User: How can a nanobody grip a small helical protein whose surface mixes charged, polar and greasy side chains? It has to bury something without stranding polar groups away from water. The target is the HTH-type transcriptional regulator YqaF.

Target sequence: MREWLKEIRISKNKTQAEVAESAGISANYYCYIETGARGKPLRQPTAKKIANVLGFDWTQFYKDDEPQKAR

Starting nanobody: QVQLQESGGGSVQAGGSLTLSCAASGYTSNIKLMGWFRQAPGKENEGVAAIFVSFGVMTYADSVKGRFTISRDNAKDTVYLRMNSLKPEDTAIYYCASGDKVVFLRRDLPYWGQGTQVTVSS

A model of the two together, with the target as the first chain:
Amino acid sequence: MREWLKEIRISKNKTQAEVAESAGISANYYCYIETGARGKPLRQPTAKKIANVLGFDWTQFYKDDEPQKAR
Amino acid sequence: QVQLQESGGGSVQAGGSLTLSCAASGYTSNIKLMGWFRQAPGKENEGVAAIFVSFGVMTYADSVKGRFTISRDNAKDTVYLRMNSLKPEDTAIYYCASGDKVVFLRRDLPYWGQGTQVTVSS
């Protein structure tokens, strides 16, 4: 769950579709990035595009998704 | 209630640096977002930088990215805006604002400081 990403997007008064369009990805794919539901690692070029659109450091995507101990 | 007090404004030549401070007091444990807005003469109010306190994440307007840095002193409920490589177009009244998950755009935040003038001469 990337609640921090949703809060940044809302603070910029942007919809998921608007961010996706600016980042050159589909709205569905952006939605999965926000929820973290797909299980695929977010690729750096995509992370950088989103971070540039929303004005934050792209490495933030990997602080919340850093590997953790297995259950 | 939260009260915000800005300081650090002033006049500087282009290329110079200033650091603004915003001290929060009152019920500060509910603060989730603190940030800076600015309004230049004849221009719309714009968000400059913000910190999402719960996540420790900072966001910046495109016009200041790479030149301005927002930071927070957790012990003092104080937020700083370090402004480097200042340009004449950075001339504005700078406002500190805070709230809990409120939209950063415009003046939707419930708590605002009185503003501090920053003037950058060429």
């Amino acid at each position: 769950m990337r609640e921090w990403l949703k809060e940044i997007r809302i603070s910029k008064n942007k919809t998921q579709a608007e961010v996706a369009e600016s980042a050159g990805i589909s709205a569905n794919y952006y939605c999965y990035i926000e929820t973290g539901a797909r299980g695929k690692p977010l690729r750096q070029p995509t992370a950088k595009k989103i971070a540039n659109v929303l004005g934050f450091d792209w490495t933030q995507f990997y602080k919340d998704d850093e590997p953790q101990k297995a259950r | 209630q939260v009260q915000l007090q800005e300081s650090g404004g002033g006049s500087v030549q282009a290329g110079g640096s200033l650091t603004l401070s915003c001290a929060a007091s009152g019920y500060t444990s509910n603060i989730k977002l603190m940030g800076w807005f600015r309004q230049a003469p004849g221009k719309e109010n714009e968000g400059v930088a913000a910190i999402f306190v719960s996540f420790g994440v900072m966001t910046y307007a495109d016009s200041v990215k790479g030149r301005f840095t927002i930071s927070r002193d957790n012990a003092k409920d104080t937020v700083y805006l370090r402004m480097n490589s200042l340009k004449p177009e950075d001339t504005a009244i700078y406002y500190c604002a805070s709230g809990d998950k409120v939209v950063f755009l415009r003046r939707d935040l419930p708590y605002w400081g009185q503003g501090t003038q920053v003037t950058v001469s060429s």

Reply: The starting nanobody has no reliably predicted pose, so its contacts are unknown. All structures here, and all verdicts on whether binding rises, falls or holds, are computed rather than measured. Each mutant is compared with the template, the best design so far. Replacements are always in the binder, numbered sequentially rather than by an antibody scheme.

User: What do V53L and S54K do in CDR2?

Reply: They are predicted to be tolerated, with no clear gain, so the template stays. The loop gains bulk and a positive charge, but its placement on the target remains uncertain.

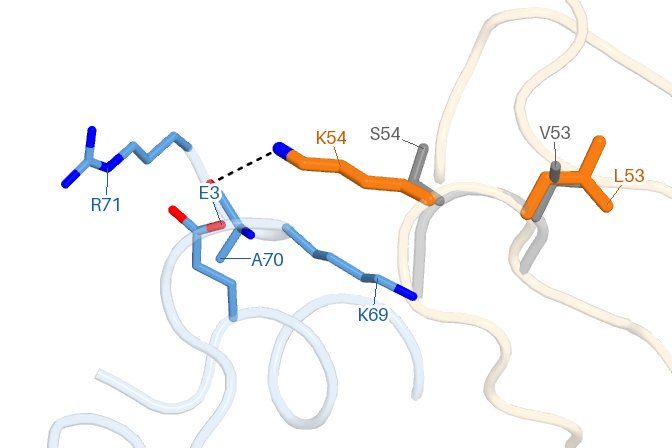
V53L and S54K near target Glu3, Lys69, Ala70 and Arg71, with old side chains gray, new ones orange and target residues blue. These views use one predicted model apiece and draw its polar contacts as dashes; some don't hold up in repeat predictions, and the text doesn't count them.

User: And F52Y in CDR2 with D100L in CDR3?

Reply: This mutant underperforms in silico. One replacement adds a hydroxyl and the other removes a negative charge, but without a dependable pose, no contact explains the loss.

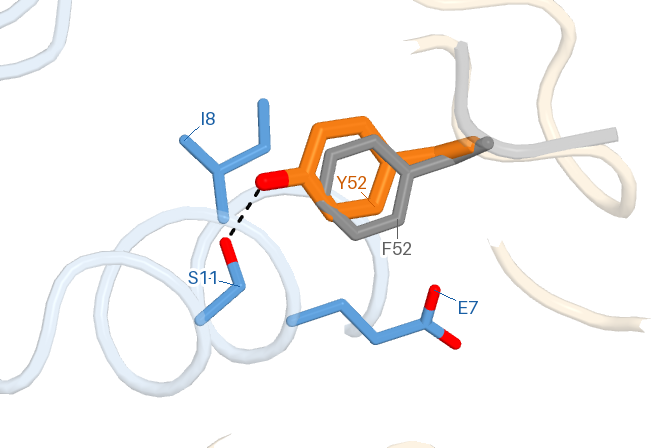
F52Y with target Glu7, Ile8 and Ser11.

User: What about F52A with F104I, in the same two loops?

Reply: A weaker binder is expected. Losing both aromatic rings may remove useful packing surface, though neither design settles clearly enough to show it.

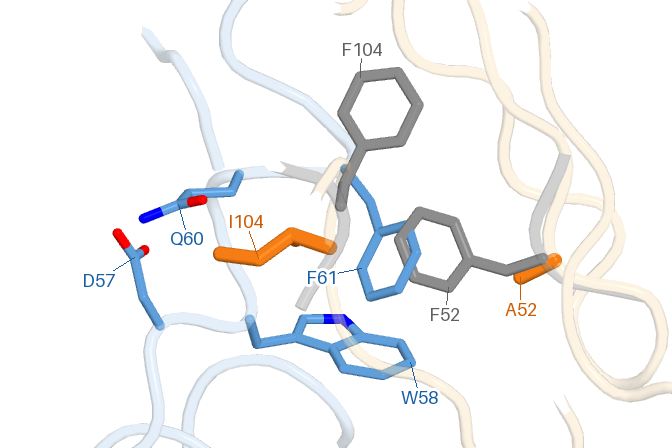
F52A and F104I with target Asp57, Trp58, Gln60 and Phe61, the old binder laid onto the new pose.

User: How does T59L in CDR2 fare with L105F in CDR3?

Reply: The pair is predicted to be damaging. Position 59 loses a hydrogen-bonding hydroxyl and position 105 gains a ring, yet the extra hydrophobic surface yields no defined interface.

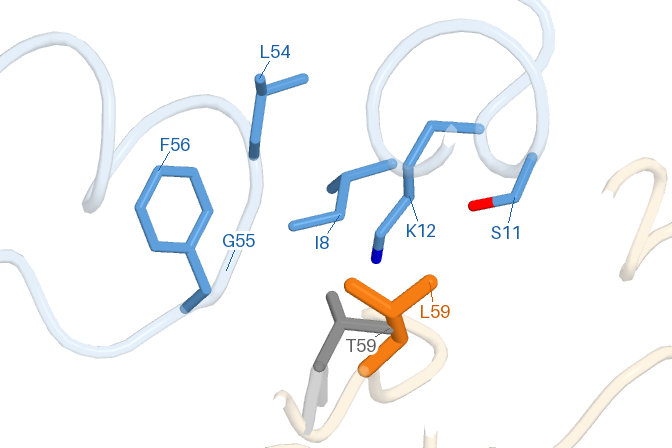
T59L with target Ile8, Ser11, Lys12, Leu54, Gly55 and Phe56.

User: Take F55R and V57I in CDR2, plus V102P in CDR3.

Reply: The mutant underperforms the template in silico. It exchanges a ring for a cation, enlarges a branched side chain and constrains CDR3. The pose is still unresolved, and no single replacement can be blamed.

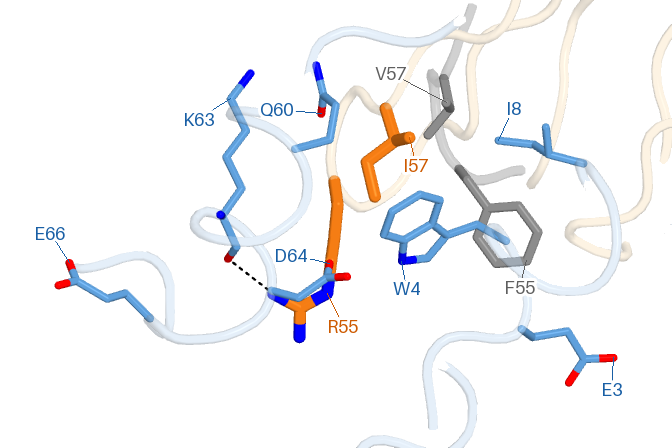
F55R and V57I near target Glu3, Trp4, Ile8, Gln60 and Asp64.

User: What if F55R is paired with F52Y?

Reply: That is expected to be a weaker binder, again with no trustworthy pose. Every mutant that alters the binder's Phe52 has lost ground, which hints that it matters, although each carries another replacement.

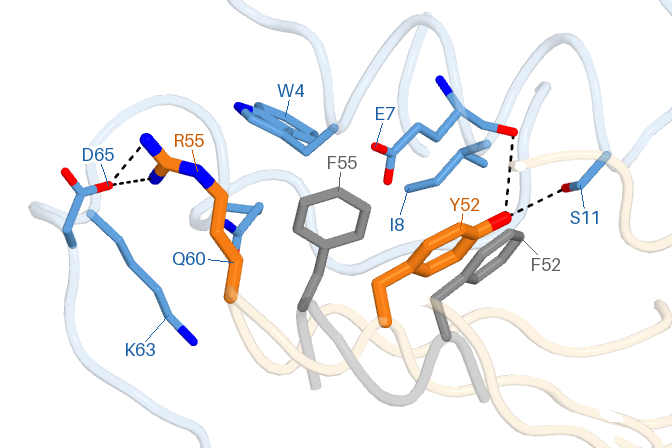
F52Y and F55R near target Trp4, Glu7, Ile8, Ser11 and Gln60.

User: How about S54K, F55R and V57I, all in CDR2?

Reply: This combination is predicted to be advantageous and becomes the template. A defined pose now appears. The binder's Ile57 nestles against target Trp4, Ile8 and Gln60, its Arg55 rests on that same tryptophan, and its Lys54 only grazes target Gln68.

Isoleucine suits a greasy patch, and arginine can lay its long chain and flat charged tip against an aromatic ring. Still, F55R and V57I underperformed alongside V102P, and S54K brought no gain alongside V53L, so the benefit seems to depend on the combination.

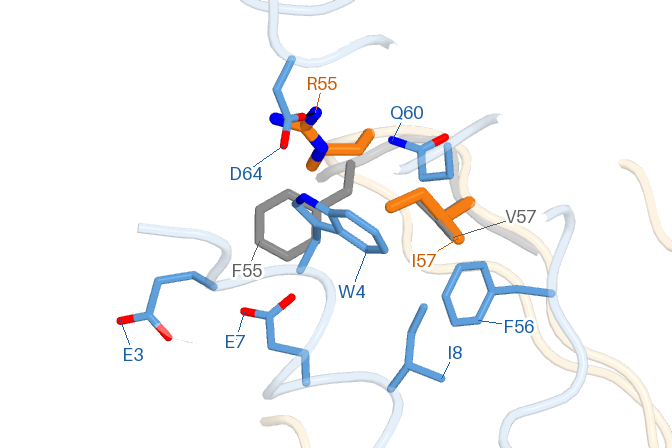
F55R and V57I near target Trp4, Glu7, Ile8, Phe56 and Gln60.

User: On that template, what comes of I57K with F104Y and L105F?

Reply: A much weaker binder is expected, and the defined pose is lost. The binder's Ile57 lay against target Trp4, Ile8 and Gln60, where lysine would bring a charge to a largely nonpolar patch. In CDR3, its Phe104 touched target Ile10 and Asn13, while its Leu105 had no lasting contact. The charge is a plausible culprit, but the bulkier CDR3 could contribute.

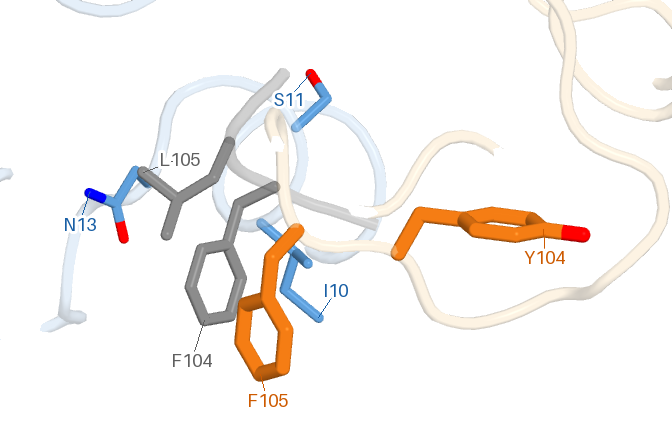
F104Y and L105F with target Ile10, Ser11 and Asn13, the mutant laid onto the earlier design's pose.

User: And I57Y, F104L and L105P at those same positions?

Reply: They are predicted to be severely damaging, leaving no reliable pose. Tyrosine may be too large for the space by target Trp4 and Ile8. Leucine removes the ring that met target Ile10 and Asn13, and proline restricts the neighbouring backbone. These effects cannot be separated.

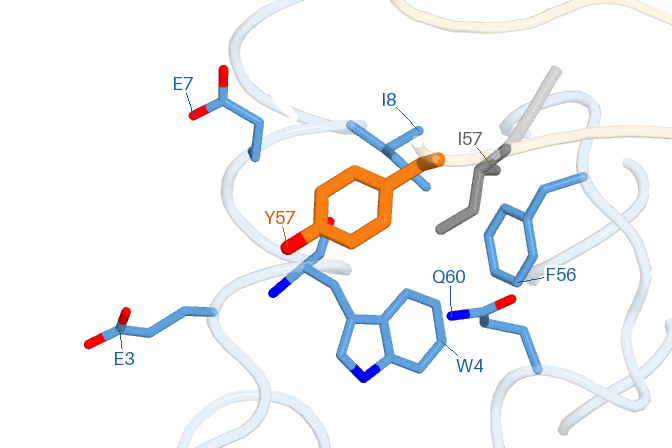
I57Y near target Trp4, Glu7, Ile8, Phe56 and Gln60.

User: What happens with V102P and V103I in CDR3?

Reply: The mutant outperforms the template by a wide margin in silico and replaces it. The binder's Val102 touched target Glu7, Ile10 and Ser11, whereas Pro102 keeps only the glutamate. Its Val103 merely brushed target Ile10 and Ser11, whereas Ile103 sits against target Glu7 and Ile10. The backbone of binder Phe104 gains a hydrogen bond to target Ser11.

CDR2 gives something up: Phe52 leaves target Ser11, Ile57 leaves target Ile8, and Thr59 loses its hydrogen bond to target Lys12. Proline may hold CDR3 in shape while the longer isoleucine reaches the helix. V102P appeared in an earlier losing mutant, so any benefit from it probably depends on its neighbours.

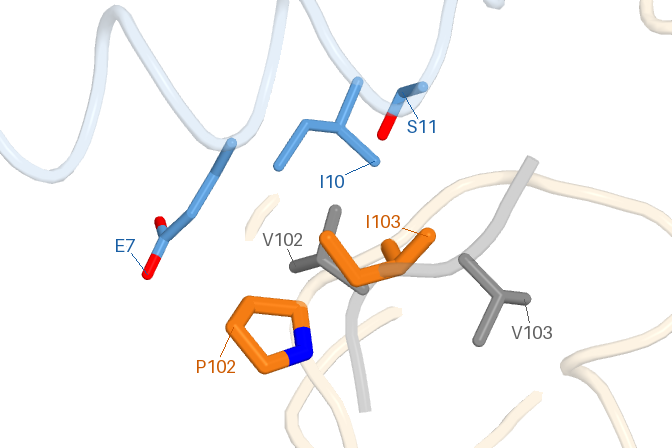
V102P and V103I with target Glu7, Ile10 and Ser11.

User: What about V53L in CDR2 with K101R in CDR3?

Reply: These are predicted to be highly damaging, and the pose becomes uncertain. Neither original residue holds a steady contact with the target, so contacts do not explain it. Even conservative replacements might disturb how the loops sit.

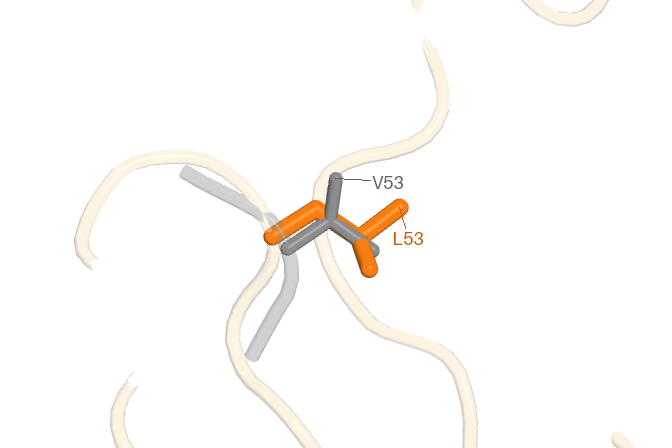
V53L, with no target residue close enough to be drawn.

User: And K101R with I31L and M34E in CDR1?

Reply: This mutant underperforms badly in silico and has no dependable pose. None of the replaced residues consistently touches the target. Position 34 usually points into a nanobody's core, where glutamate would be costly. K101R is also shared with the previous mutant, making it suspect, though it is never tested alone.

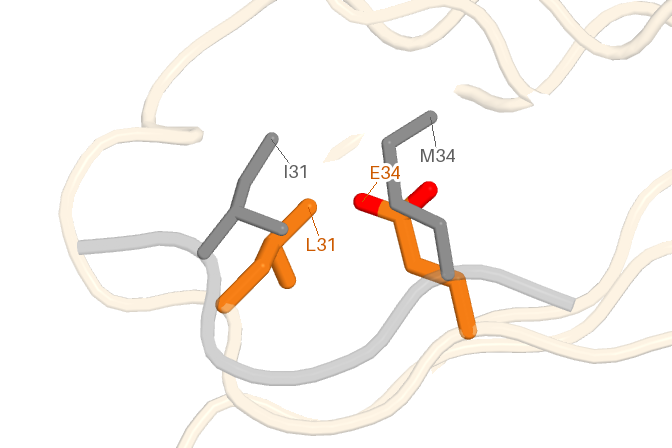
I31L and M34E, with no target residue close enough to be drawn.

User: How do I103M and F104M fare in CDR3?

Reply: The prediction is a far weaker binder. Binder residue 103 shifts from target Glu7 and Ile10 to Lys6 and Ile10. Met104 only skims target Ile10, the backbone hydrogen bond to target Ser11 is gone, and binder Leu105 also leaves that serine. The binder's Ile57 regains target Ile8 and its Thr59 again bonds to target Lys12, without compensating. Flexible methionines may hold the loop less precisely.

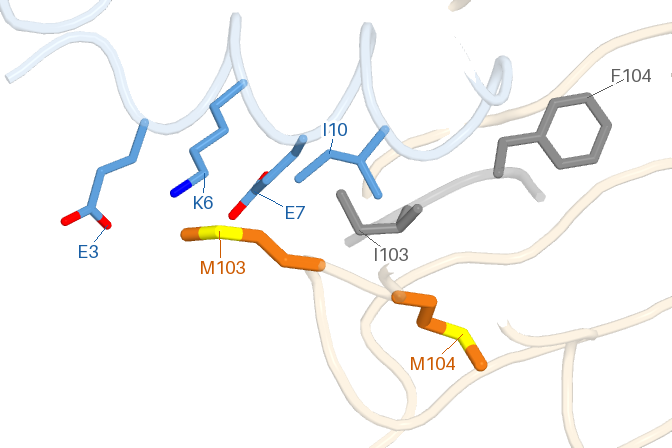
I103M and F104M with target Glu3, Lys6, Glu7 and Ile10, the old binder laid onto the new pose.

User: What about I103V and F104Y there?

Reply: They too are predicted to be strongly damaging. The binder's Val103 still meets target Glu7 and Ile10, but its Tyr104 makes only glancing contact with target Ile10 and Ser11. The backbone hydrogen bond disappears, as does binder Leu105's contact with the serine. Meanwhile, CDR2 recovers its contacts with target Ile8, Ser11 and Lys12. Both this mutant and the last trade CDR3's hold on Ser11 for CDR2 contacts, suggesting that the CDR3 hold is worth more.

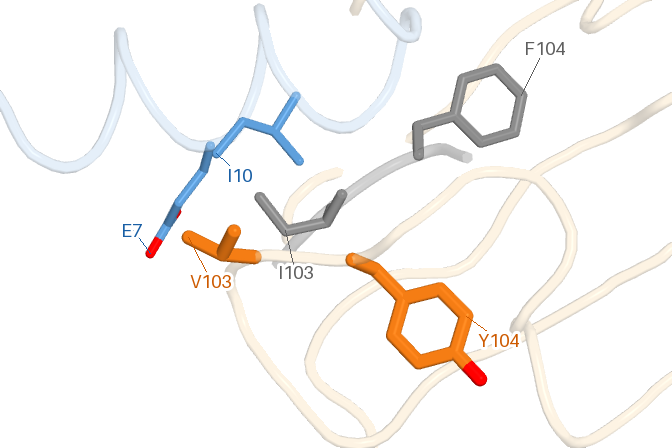
I103V and F104Y with target Glu7 and Ile10, the old binder laid onto the new pose.

User: What of I31L, M58L and R106P, one in each CDR?

Reply: The set is predicted to be tolerated, leaving the template unchanged. Binder positions 31 and 106 have no persistent target contact before or after. Its Met58 lightly touches target Gly55 and Phe56, and Leu58 does likewise while also brushing target Asp57. These positions appear peripheral, and I31L now looks an unlikely cause of the earlier loss.

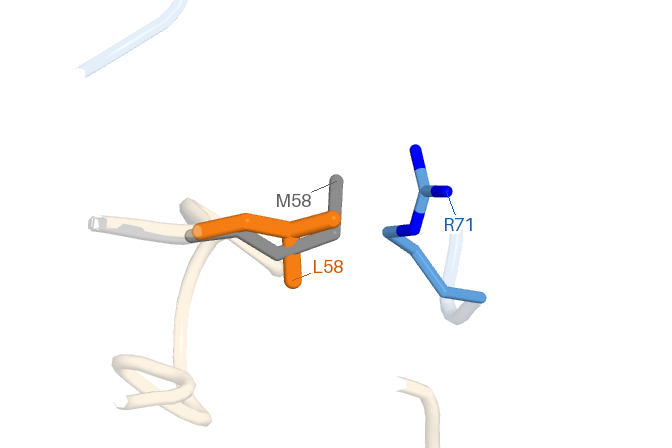
M58L with target Arg71.

User: And L33V in CDR1 with V53L in CDR2?

Reply: A much stronger binder is expected, and this becomes the template. Neither position contacts the target steadily, before or after. Elsewhere, the binder's Ile57 and Thr59 come to rest on target Ile8. Its Phe52 leaves target Glu7, and Thr59 gives up hydrogen bonds to the backbone of target Leu54 and Gly55.

The replacements may act indirectly, reseating CDR2 over the hydrophobic patch. V53L has now appeared in neutral, losing and winning mutants, and L33V is never tested alone, so the credit goes to the pair.

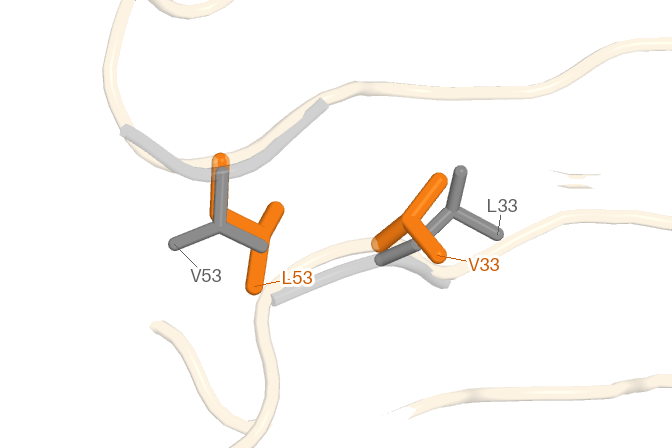
L33V and V53L, with no target residue close enough to be drawn.

User: What do R55L in CDR2 and P102Y and I103S in CDR3 do?

Reply: They underperform heavily in silico, and the defined pose vanishes. The binder's Arg55 lay on target Trp4, its Pro102 on target Glu7, and its Ile103 on target Glu7 and Ile10. Leucine removes the cation beside the ring, tyrosine lifts the proline's constraint, and serine offers little nonpolar surface. Any of these could be responsible.

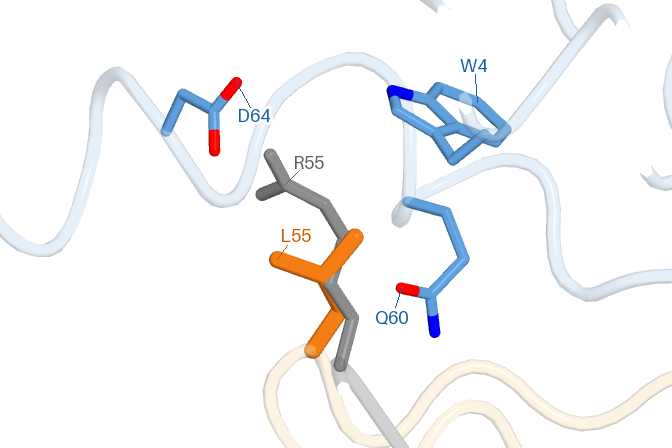
R55L with target Trp4, Gln60 and Asp64.

User: Which design is best overall?

Reply: The template carrying L33V, V53L, S54K, F55R, V57I, V102P and V103I. It is expected to be a far stronger binder than the start, and its interface is confidently predicted.

Final nanobody: QVQLQESGGGSVQAGGSLTLSCAASGYTSNIKVMGWFRQAPGKENEGVAAIFLKRGIMTYADSVKGRFTISRDNAKDTVYLRMNSLKPEDTAIYYCASGDKPIFLRRDLPYWGQGTQVTVSS

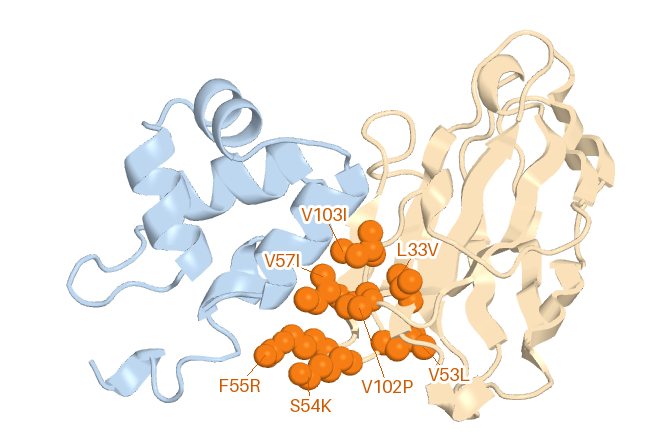
The whole final complex, with the target pale blue, the binder pale orange and side chains that differ from the start as orange spheres.

User: So what does this target want from a binder?

Reply: The predictions favor covering its N-terminal helix with both CDR2 and CDR3. In CDR2, they favor a branched hydrophobe, Ile57, against target Trp4, Ile8 and Gln60. The binder's aromatic Phe52 and compact Thr59 also cover target Ile8, and its long, cationic Arg55 lies on target Trp4.

In CDR3, they favor rigid Pro102 on target Glu7, branched Ile103 on target Glu7 and Ile10, and Phe104 with its backbone bonded to target Ser11. The binder's Leu105 rests on target Asn13.

The framework adds polar anchors. The backbone of binder Tyr60 hydrogen-bonds to target Lys12 and to the backbone of target Gly55, while binder Lys65 bonds to target Asn52. Behind the interface, the predictions favor binder Val33 and Leu53 together.

Although no replacement is tested alone, the predictions argue against a charge or large ring at binder position 57, methionine or serine at 103, replacing Phe52 or Phe104, and introducing Glu34 or Arg101.